Side-chain swaps in a nanobody against an IclR-type helix-turn-helix protein

An arginine, followed in its helix by a pair of threonines, is the most distinctive residue of the site examined here. It belongs to the target, an HTH IclR-type domain-containing protein from Caulobacteraceae, of which the sequence below may represent a single domain. All structures and binding outcomes described here were predicted by computer, and none was measured.

Target sequence: MSVGDQALEPNEKIAAIVTAELLLRIACSMNKEFGADYNGFIVYLTILATGVGRVFRADGFDPSVDPDLVGLVNAQGISRAGVSRTTGIPKETVRRKVEDLIARGLVRESSKDGSLKPNFEAPAPNFTDHIARNTISIRRFAHELRRHAGMEF

Starting nanobody (VHH) sequence: QVQLQESGGGLVQPGGSLRLSCAASGRTSSYFAMGWFRQAPGKGREFVASINWLNGITDYTDSVKGRFTISRDNAKNTMYLQMNNLKPEDTATYYCARSYDFYLDRNPSYYVHWGQGTQVTVSS

Computed backbone of the complex, before any changes:
């Protein structure tokens, strides 16, 4: 329940539709890699976001160093339990999805503590294509919010 | 800027109860986790409990399970820690913390905003 959720403004309703279209484009773009396995997709995103997002937001981040290489090498991974608590996906389901992601080369497990990181050295087939499509979708999303919902960022 | 204010600490006998509060100010969304950490003299900060603000899922360190309950009040932007059956080993400064996003992990590095701390002392 949201305290401010008594009525939505018209532009918020339009923004919700534009958001749903973004989610649809991203989901369909990932079907080649994940099919209809949305739990596998969400598990992967959680591991990716926690591995990368902490690095470039940390105090002392040096933008002159390649964030894809140095930052990712030093990033601390997330536990399977952490993924489950973050997403609400049951622990056993997370375990199975992680096993699949490791087998497919998308995720690595640390031998030291079992934490999980994305595998940035051997991207899955079509990884660059997925990045390009998502970038296009994000730019379109921002443009459509501005044009149709009057939202500035 | 997120600002966190703890309250509710104090002195209590073993077996007693306390309720800690952590009020958050600043921009509010549901895309964060909040947690309690504690630090006894001469030790590092220890994870106590956390809550995913988006979905309400909680996590507790083993030594407090069944005794401590974390909860939230979305309307007041406030997290609570109900501490029952307190033991001398629970004596510590308790810190509330908030992550950048809704990730729920015990590692303090996931938490980017920290309160000033409130003292809890359990003594006979």
């Amino acid at each position: 329940m949201s305290v401010g959720d008594q009525a939505l403004e018209p532009n918020e309703k339009i923004a919700a539709i534009v958001t749903a279209e973004l989610l649809l484009r991203i989901a369909c773009s990932m079907n080649k890699e994940f099919g209809a396995d949305y739990n596998g997709f969400i598990v992967y995103l959680t591991i990716l976001a926690t591995g990368v997002g902490r690095v470039f937001r940390a105090d002392g981040f040096d933008p002159s160093v390649d964030p894809d290489l140095v930052g990712l090498v030093n990033a601390q991974g997330i536990s399977r339990a952490g993924v489950s608590r973050t997403t609400g996906i049951p622990k056993e389901t997370v375990r199975r999805k992680v096993e699949d992601l490791i087998a497919r080369g998308l995720v690595r497990e640390s031998s030291k503590d079992g934490s999980l990181k994305p595998n940035f050295e051997a991207p899955a087939p079509n990884f660059t294509d997925h990045i390009a499509r998502n970038t296009i979708s994000i730019r379109r999303f921002a443009h459509e919010l501005r044009r149709h919902a009057g939202m500035e960022f | 800027q997120v600002q966190l204010q703890e309250s509710g600490g104090g002195l209590v006998q073993p077996g007693g109860s306390l309720r800690l509060s952590c009020a958050a100010s600043g921009r509010t969304s549901s895309y964060f986790a909040m947690g309690w950490f504690r630090q006894a003299p001469g030790k590092g900060r220890e994870f106590v409990a956390s809550i995913n603000w988006l979905n309400g899922i909680t996590d507790y360190t083993d030594s407090v399970k069944g005794r401590f309950t974390i909860s939230r009040d979305n309307a007041k932007n406030t997290m609570y820690l109900q501490m029952n059956n307190l033991k001398p080993e629970d004596t510590a400064t308790y810190y509330c913390a908030r992550s950048y996003d809704f990730y729920l992990d015990r590692n303090p590095s996931y938490y980017v905003h920290w309160g000033q701390g409130t003292q809890v002392t359990v003594s006979s």

Residues are numbered sequentially along each chain, without an antibody numbering scheme. Every swap was made in the nanobody, on the best design so far, and CDR1, CDR2 and CDR3 denote its binding loops.

The first design carried Phe102Leu, which replaced an aromatic ring in CDR3 with a smaller, branched hydrocarbon. The starting nanobody could not be placed reliably on the target, so Phe102 had no assignable partner. The design scored below the start. Its placement was also uncertain, leaving no contacts to explain the decline.

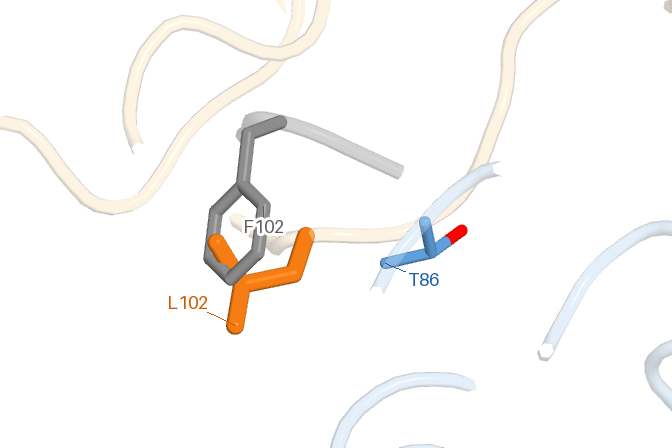
Phe102Leu is shown near target Thr86, with the old side chain in gray, the new one in orange and the target in blue. Here and below, any dashes link polar atoms that lie close in one sampled model; the text goes by what most predictions agree on, which may be fewer bonds.

Ile57Val/Asp105Val/Tyr110Asn shortened a CDR2 side chain and removed an acid and an aromatic ring from CDR3. None of the original residues had a dependable contact. This combination scored below the starting sequence. No credible binding geometry emerged, and the loss could not be assigned to any single swap.

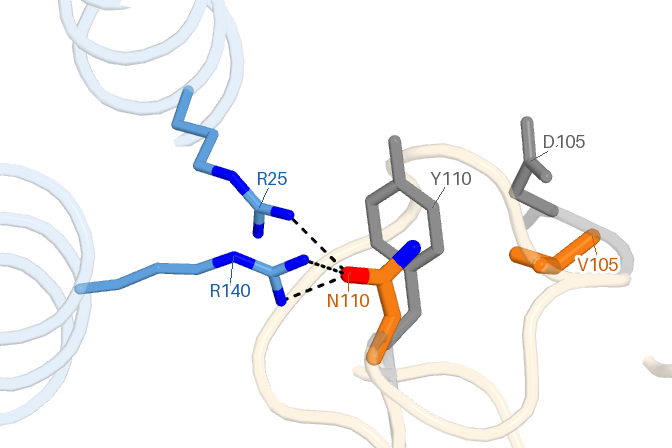
Tyr110Asn and Asp105Val are shown with target Arg25 and Arg140, the old binder overlaid on the new pose.

Asn55Asp/Thr58Tyr/Asn107Leu put a negative charge and a ring into CDR2 and a hydrophobic side chain into CDR3, again at positions with no established partners. The result scored below the start, and the model still did not settle on an orientation for the nanobody.

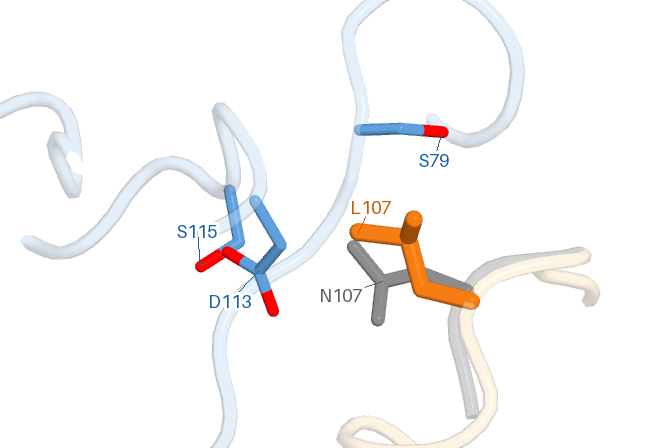
Asn107Leu is shown with target Ser79, Asp113 and Ser115, the old binder overlaid on the new pose.

In Phe102Gln/Asp105Gly, a CDR3 ring became a polar amide and the nearby acid lost its side chain. What either had touched was unknown. The pair scored below the starting nanobody and gave no trustworthy complex. Glycine can loosen a loop, but there was no structural evidence that this was the cause.

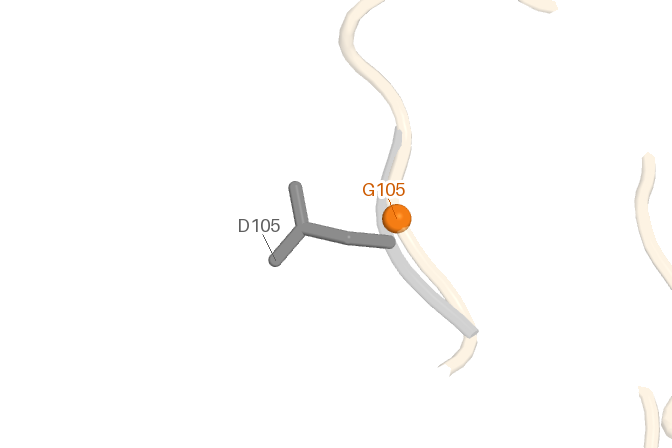
Asp105Gly is shown with the old binder overlaid on the new pose and no target residue close enough to draw.

Tyr103Gln/Asn107Tyr/Tyr110Trp redistributed the aromatic groups of CDR3, removing one, adding another and enlarging a third. The replaced residues had no defined contacts. This design scored below the start, with a placement too doubtful to interpret.

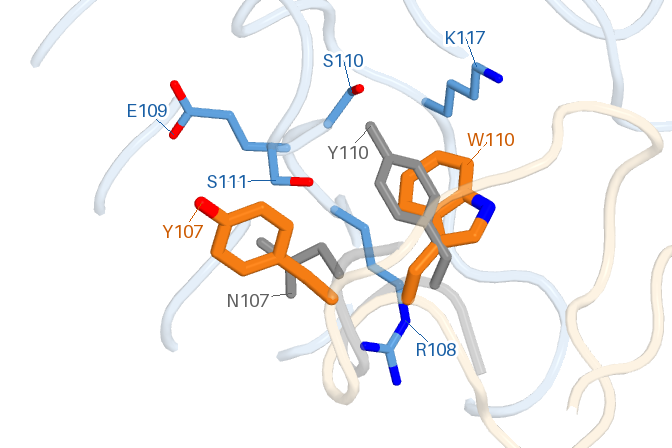
Tyr110Trp and Asn107Tyr are shown with target Arg108, Glu109, Ser110, Ser111 and Lys117, the old binder overlaid on the new pose.

Tyr103His/Asp105Tyr exchanged one CDR3 ring for a smaller, more polar one and put a bulky ring in place of the acid. Neither original residue had a known partner. The design scored below the start and remained unplaced, so the original sequence was still the best design so far.

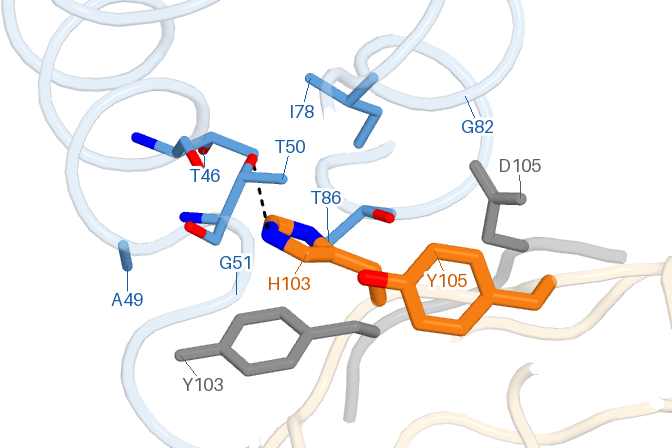
Tyr103His and Asp105Tyr are shown with target residues including Thr46, Ala49, Thr50, Ile78 and Gly82.

Leu104Gln replaced a hydrophobic CDR3 residue, likewise without assignable contacts, with a polar one of similar size. It scored above the start and became the best design so far. The nanobody now took up a defined position, with Gln104 lying against target Arg85 and its backbone hydrogen-bonding to target Thr86. Glutamine may suit this charged, polar patch because its methylene groups can rest against arginine while its amide tolerates water. The backbone bond did not itself require glutamine, so any effect of the swap on that bond was probably indirect.

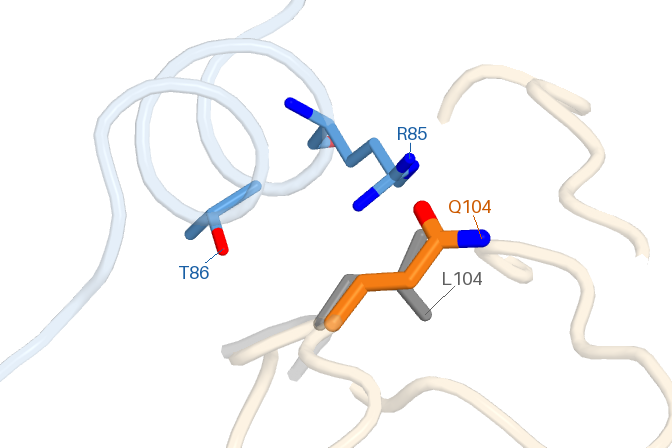
Leu104Gln is shown with target Arg85 and Thr86.

Tyr100Trp/Tyr110Phe altered two CDR3 rings. Tyr100 had rested against target Arg57 and hydrogen-bonded to it, while Tyr110 had contacted target Thr50, Gln76 and Ile78 and hydrogen-bonded to the backbone of Gly77. The design scored far above the best design so far, and both swaps were carried forward. Trp100 lay against target Gly53 and Arg54, Phe110 covered Thr50, Gln76, Gly77 and Ile78, and nanobody Asp105 gained contact with target Gly82. Glycine leaves an open patch on a helix where a broad indole can sit, and phenylalanine may have fitted closely without a hydroxyl to accommodate. Better packing plausibly outweighed the lost hydrogen bonds, although the share of each swap was not resolved.

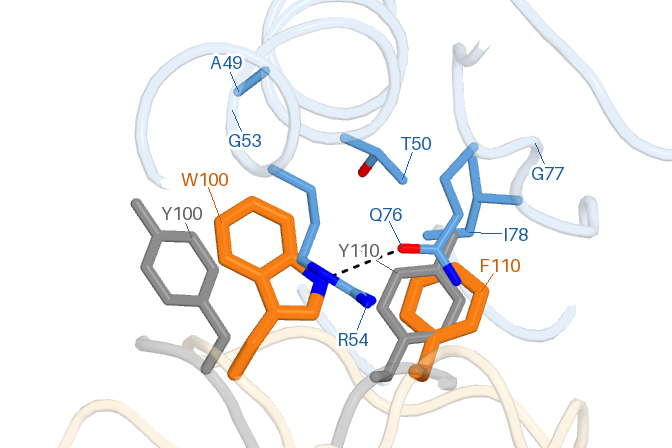
Tyr110Phe and Tyr100Trp are shown with target Ala49, Thr50, Gly53, Arg54, Gln76, Gly77 and Ile78.

Ser30Asp added a negative charge to CDR1, where the serine had made no persistent contact with the target. The design scored about level with the best design so far and was not kept. Asp30 also stayed clear of the target, which suggested that an acid offered little without a basic partner in reach.

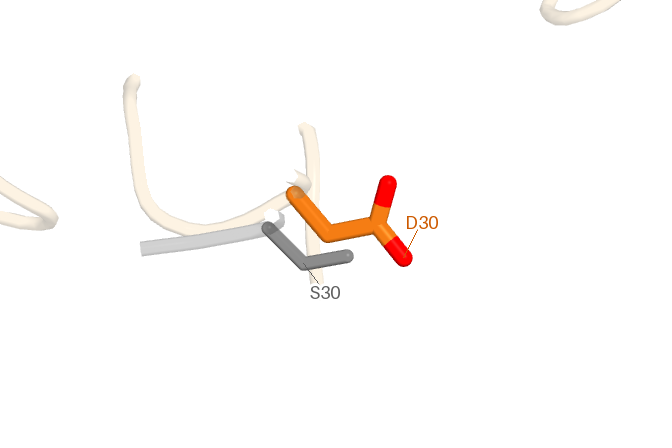
Ser30Asp is shown with no target residue close enough to draw.

Asp59Asn changed a CDR2 carboxylate into a neutral amide of nearly the same shape. Asp59 had lain against target Arg85 and formed a salt bridge with it. This design scored far below the best design so far. The nanobody could no longer be positioned with confidence. Because the swap chiefly removed charge, the pairing with Arg85 appeared to anchor the predicted complex.

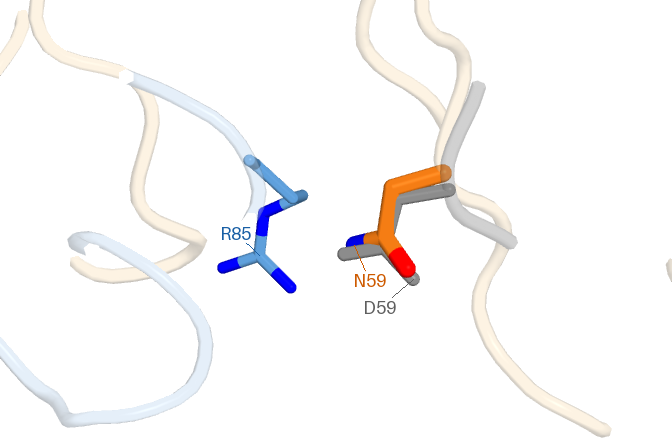
Asp59Asn is shown with target Arg85.

Ser29Gly/Trp53Leu/Pro108Thr changed one residue in each loop, none of which had touched the target consistently. The combination scored above the best design so far and replaced it. The new residues made no lasting contacts either, but nanobody Asn52 gained a hydrogen bond to the backbone of target Thr86, and Trp100 extended its packing to target Thr50. Removing a bulky ring and a rigid proline while adding a glycine may have let the loops settle differently. No individual swap could be credited.

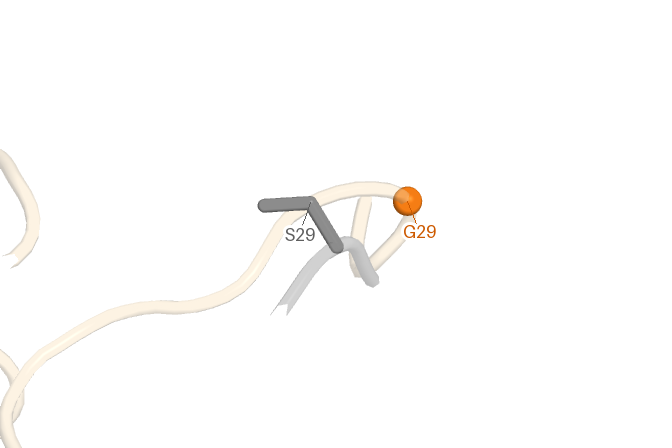
Ser29Gly is shown with no target residue close enough to draw.

Phe110Tyr/Val112Leu restored the hydroxyl at position 110 and lengthened a nearby CDR3 side chain. Phe110 had covered target Thr50, Gln76, Gly77 and Ile78, whereas Val112 had only grazed Arg54. The pair scored far below the best design so far. Tyr110 hydrogen-bonded to the backbone of Gly77 and Ile78 but left Thr50, and Leu112 remained marginal to Arg54. Nanobody Tyr103 also lost contact with target Ala49, as did Asp105 with Gly82. Satisfying the hydroxyl may have shifted the loop at the expense of packing, though a contribution from Leu112 could not be excluded.

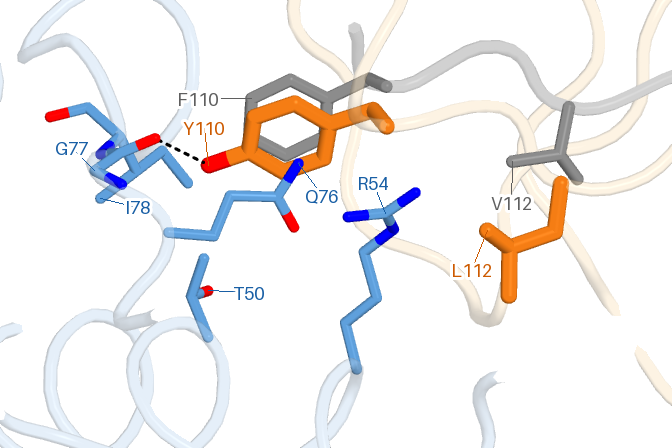
Phe110Tyr and Val112Leu are shown with target Thr50, Arg54, Gln76, Gly77 and Ile78.

Asn52Ser/Thr58Ser/Asp59Pro reworked CDR2. Asn52 had hydrogen-bonded to the backbone of target Arg85 and Thr86, Thr58 had brushed Arg85, and Asp59 had supplied the salt bridge. The design scored far below the best design so far. No reliable placement remained. Given the result with Asp59Asn, losing the acid could have been sufficient, although the shorter Ser52 and the backbone restraint of proline might have added to the loss.

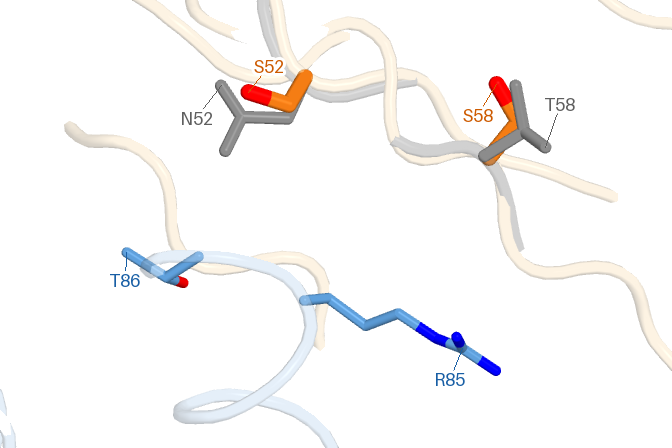
Asn52Ser and Thr58Ser are shown with target Arg85 and Thr86, the variant overlaid on the earlier design's pose.

Val112Tyr placed a large ring where valine had made only glancing contact with target Arg54. It scored below the best design so far. Tyr112 did pack against Arg54, as did Phe110, while nanobody Trp100 reached target Arg57 and Asn107 reached Gln76. However, Tyr103 lost target Ala49, and nanobody Ser109 lost its hydrogen bond to Gln76. The added bulk seemed to rearrange CDR3, creating new contacts at the cost of a better existing fit.

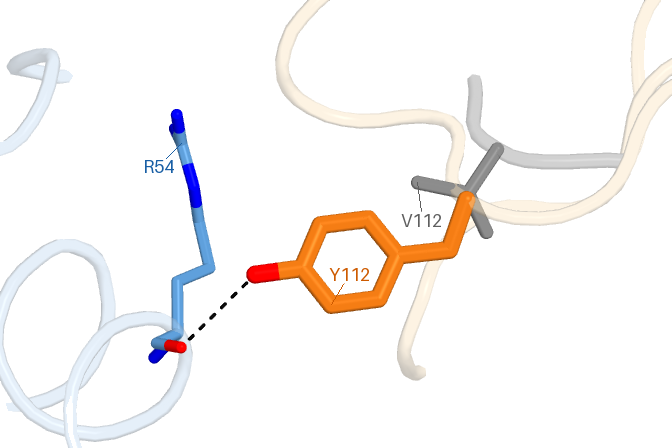
Val112Tyr is shown with target Arg54.

Phe110Asn substituted a small amide for the ring spanning target Thr50, Gln76, Gly77 and Ile78. The design scored below the best design so far. Asn110 held no steady contact, and a new contact between Trp100 and target Arg57 evidently did not compensate. Made alone, this swap supported a role for the ring in covering that patch.

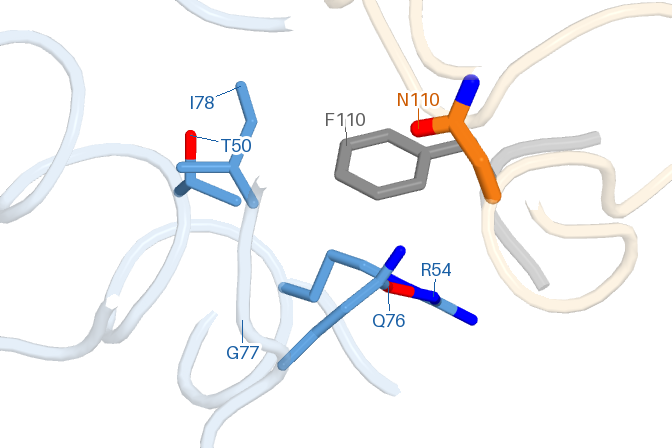
Phe110Asn is shown with target Thr50, Arg54, Gln76, Gly77 and Ile78.

The best design overall carried Ser29Gly/Trp53Leu/Tyr100Trp/Leu104Gln/Pro108Thr/Tyr110Phe. It scored far above the start, although its interface was predicted with only moderate confidence.

Final nanobody sequence: QVQLQESGGGLVQPGGSLRLSCAASGRTGSYFAMGWFRQAPGKGREFVASINLLNGITDYTDSVKGRFTISRDNAKNTMYLQMNNLKPEDTATYYCARSWDFYQDRNTSFYVHWGQGTQVTVSS

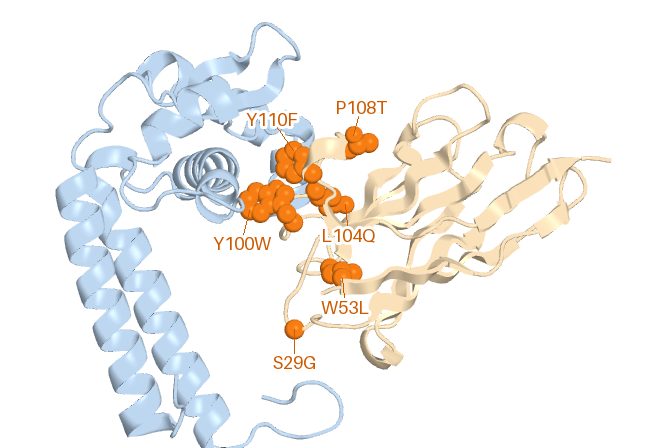
The final complex is shown with the target in pale blue, the nanobody in pale orange and side chains differing from the start as orange spheres.

Around target Arg85 and Thr86, the predictions favored an acid at nanobody position 59 and glutamine over leucine at 104. Ile57 and Phe102 added packing there, and Asn52 and Asn55 hydrogen-bonded to the target backbone. Along the target helix from Thr46 to Arg54 and the loop from Gln76 to Ile78, the predictions favored aromatic coverage by Trp100, Tyr103 and Phe110. Asp105 and Ser109 supplied hydrogen bonds to target Ser79 and Gln76, respectively. Of these, positions 59, 104 and 110 had the clearest support from single swaps, while the others rested mainly on modelled contacts or combined swaps. The predictions argued against neutralizing Asp59, putting a small polar residue at 110 or enlarging Val112, and, less directly, against restoring the hydroxyl at 110, even though it formed hydrogen bonds.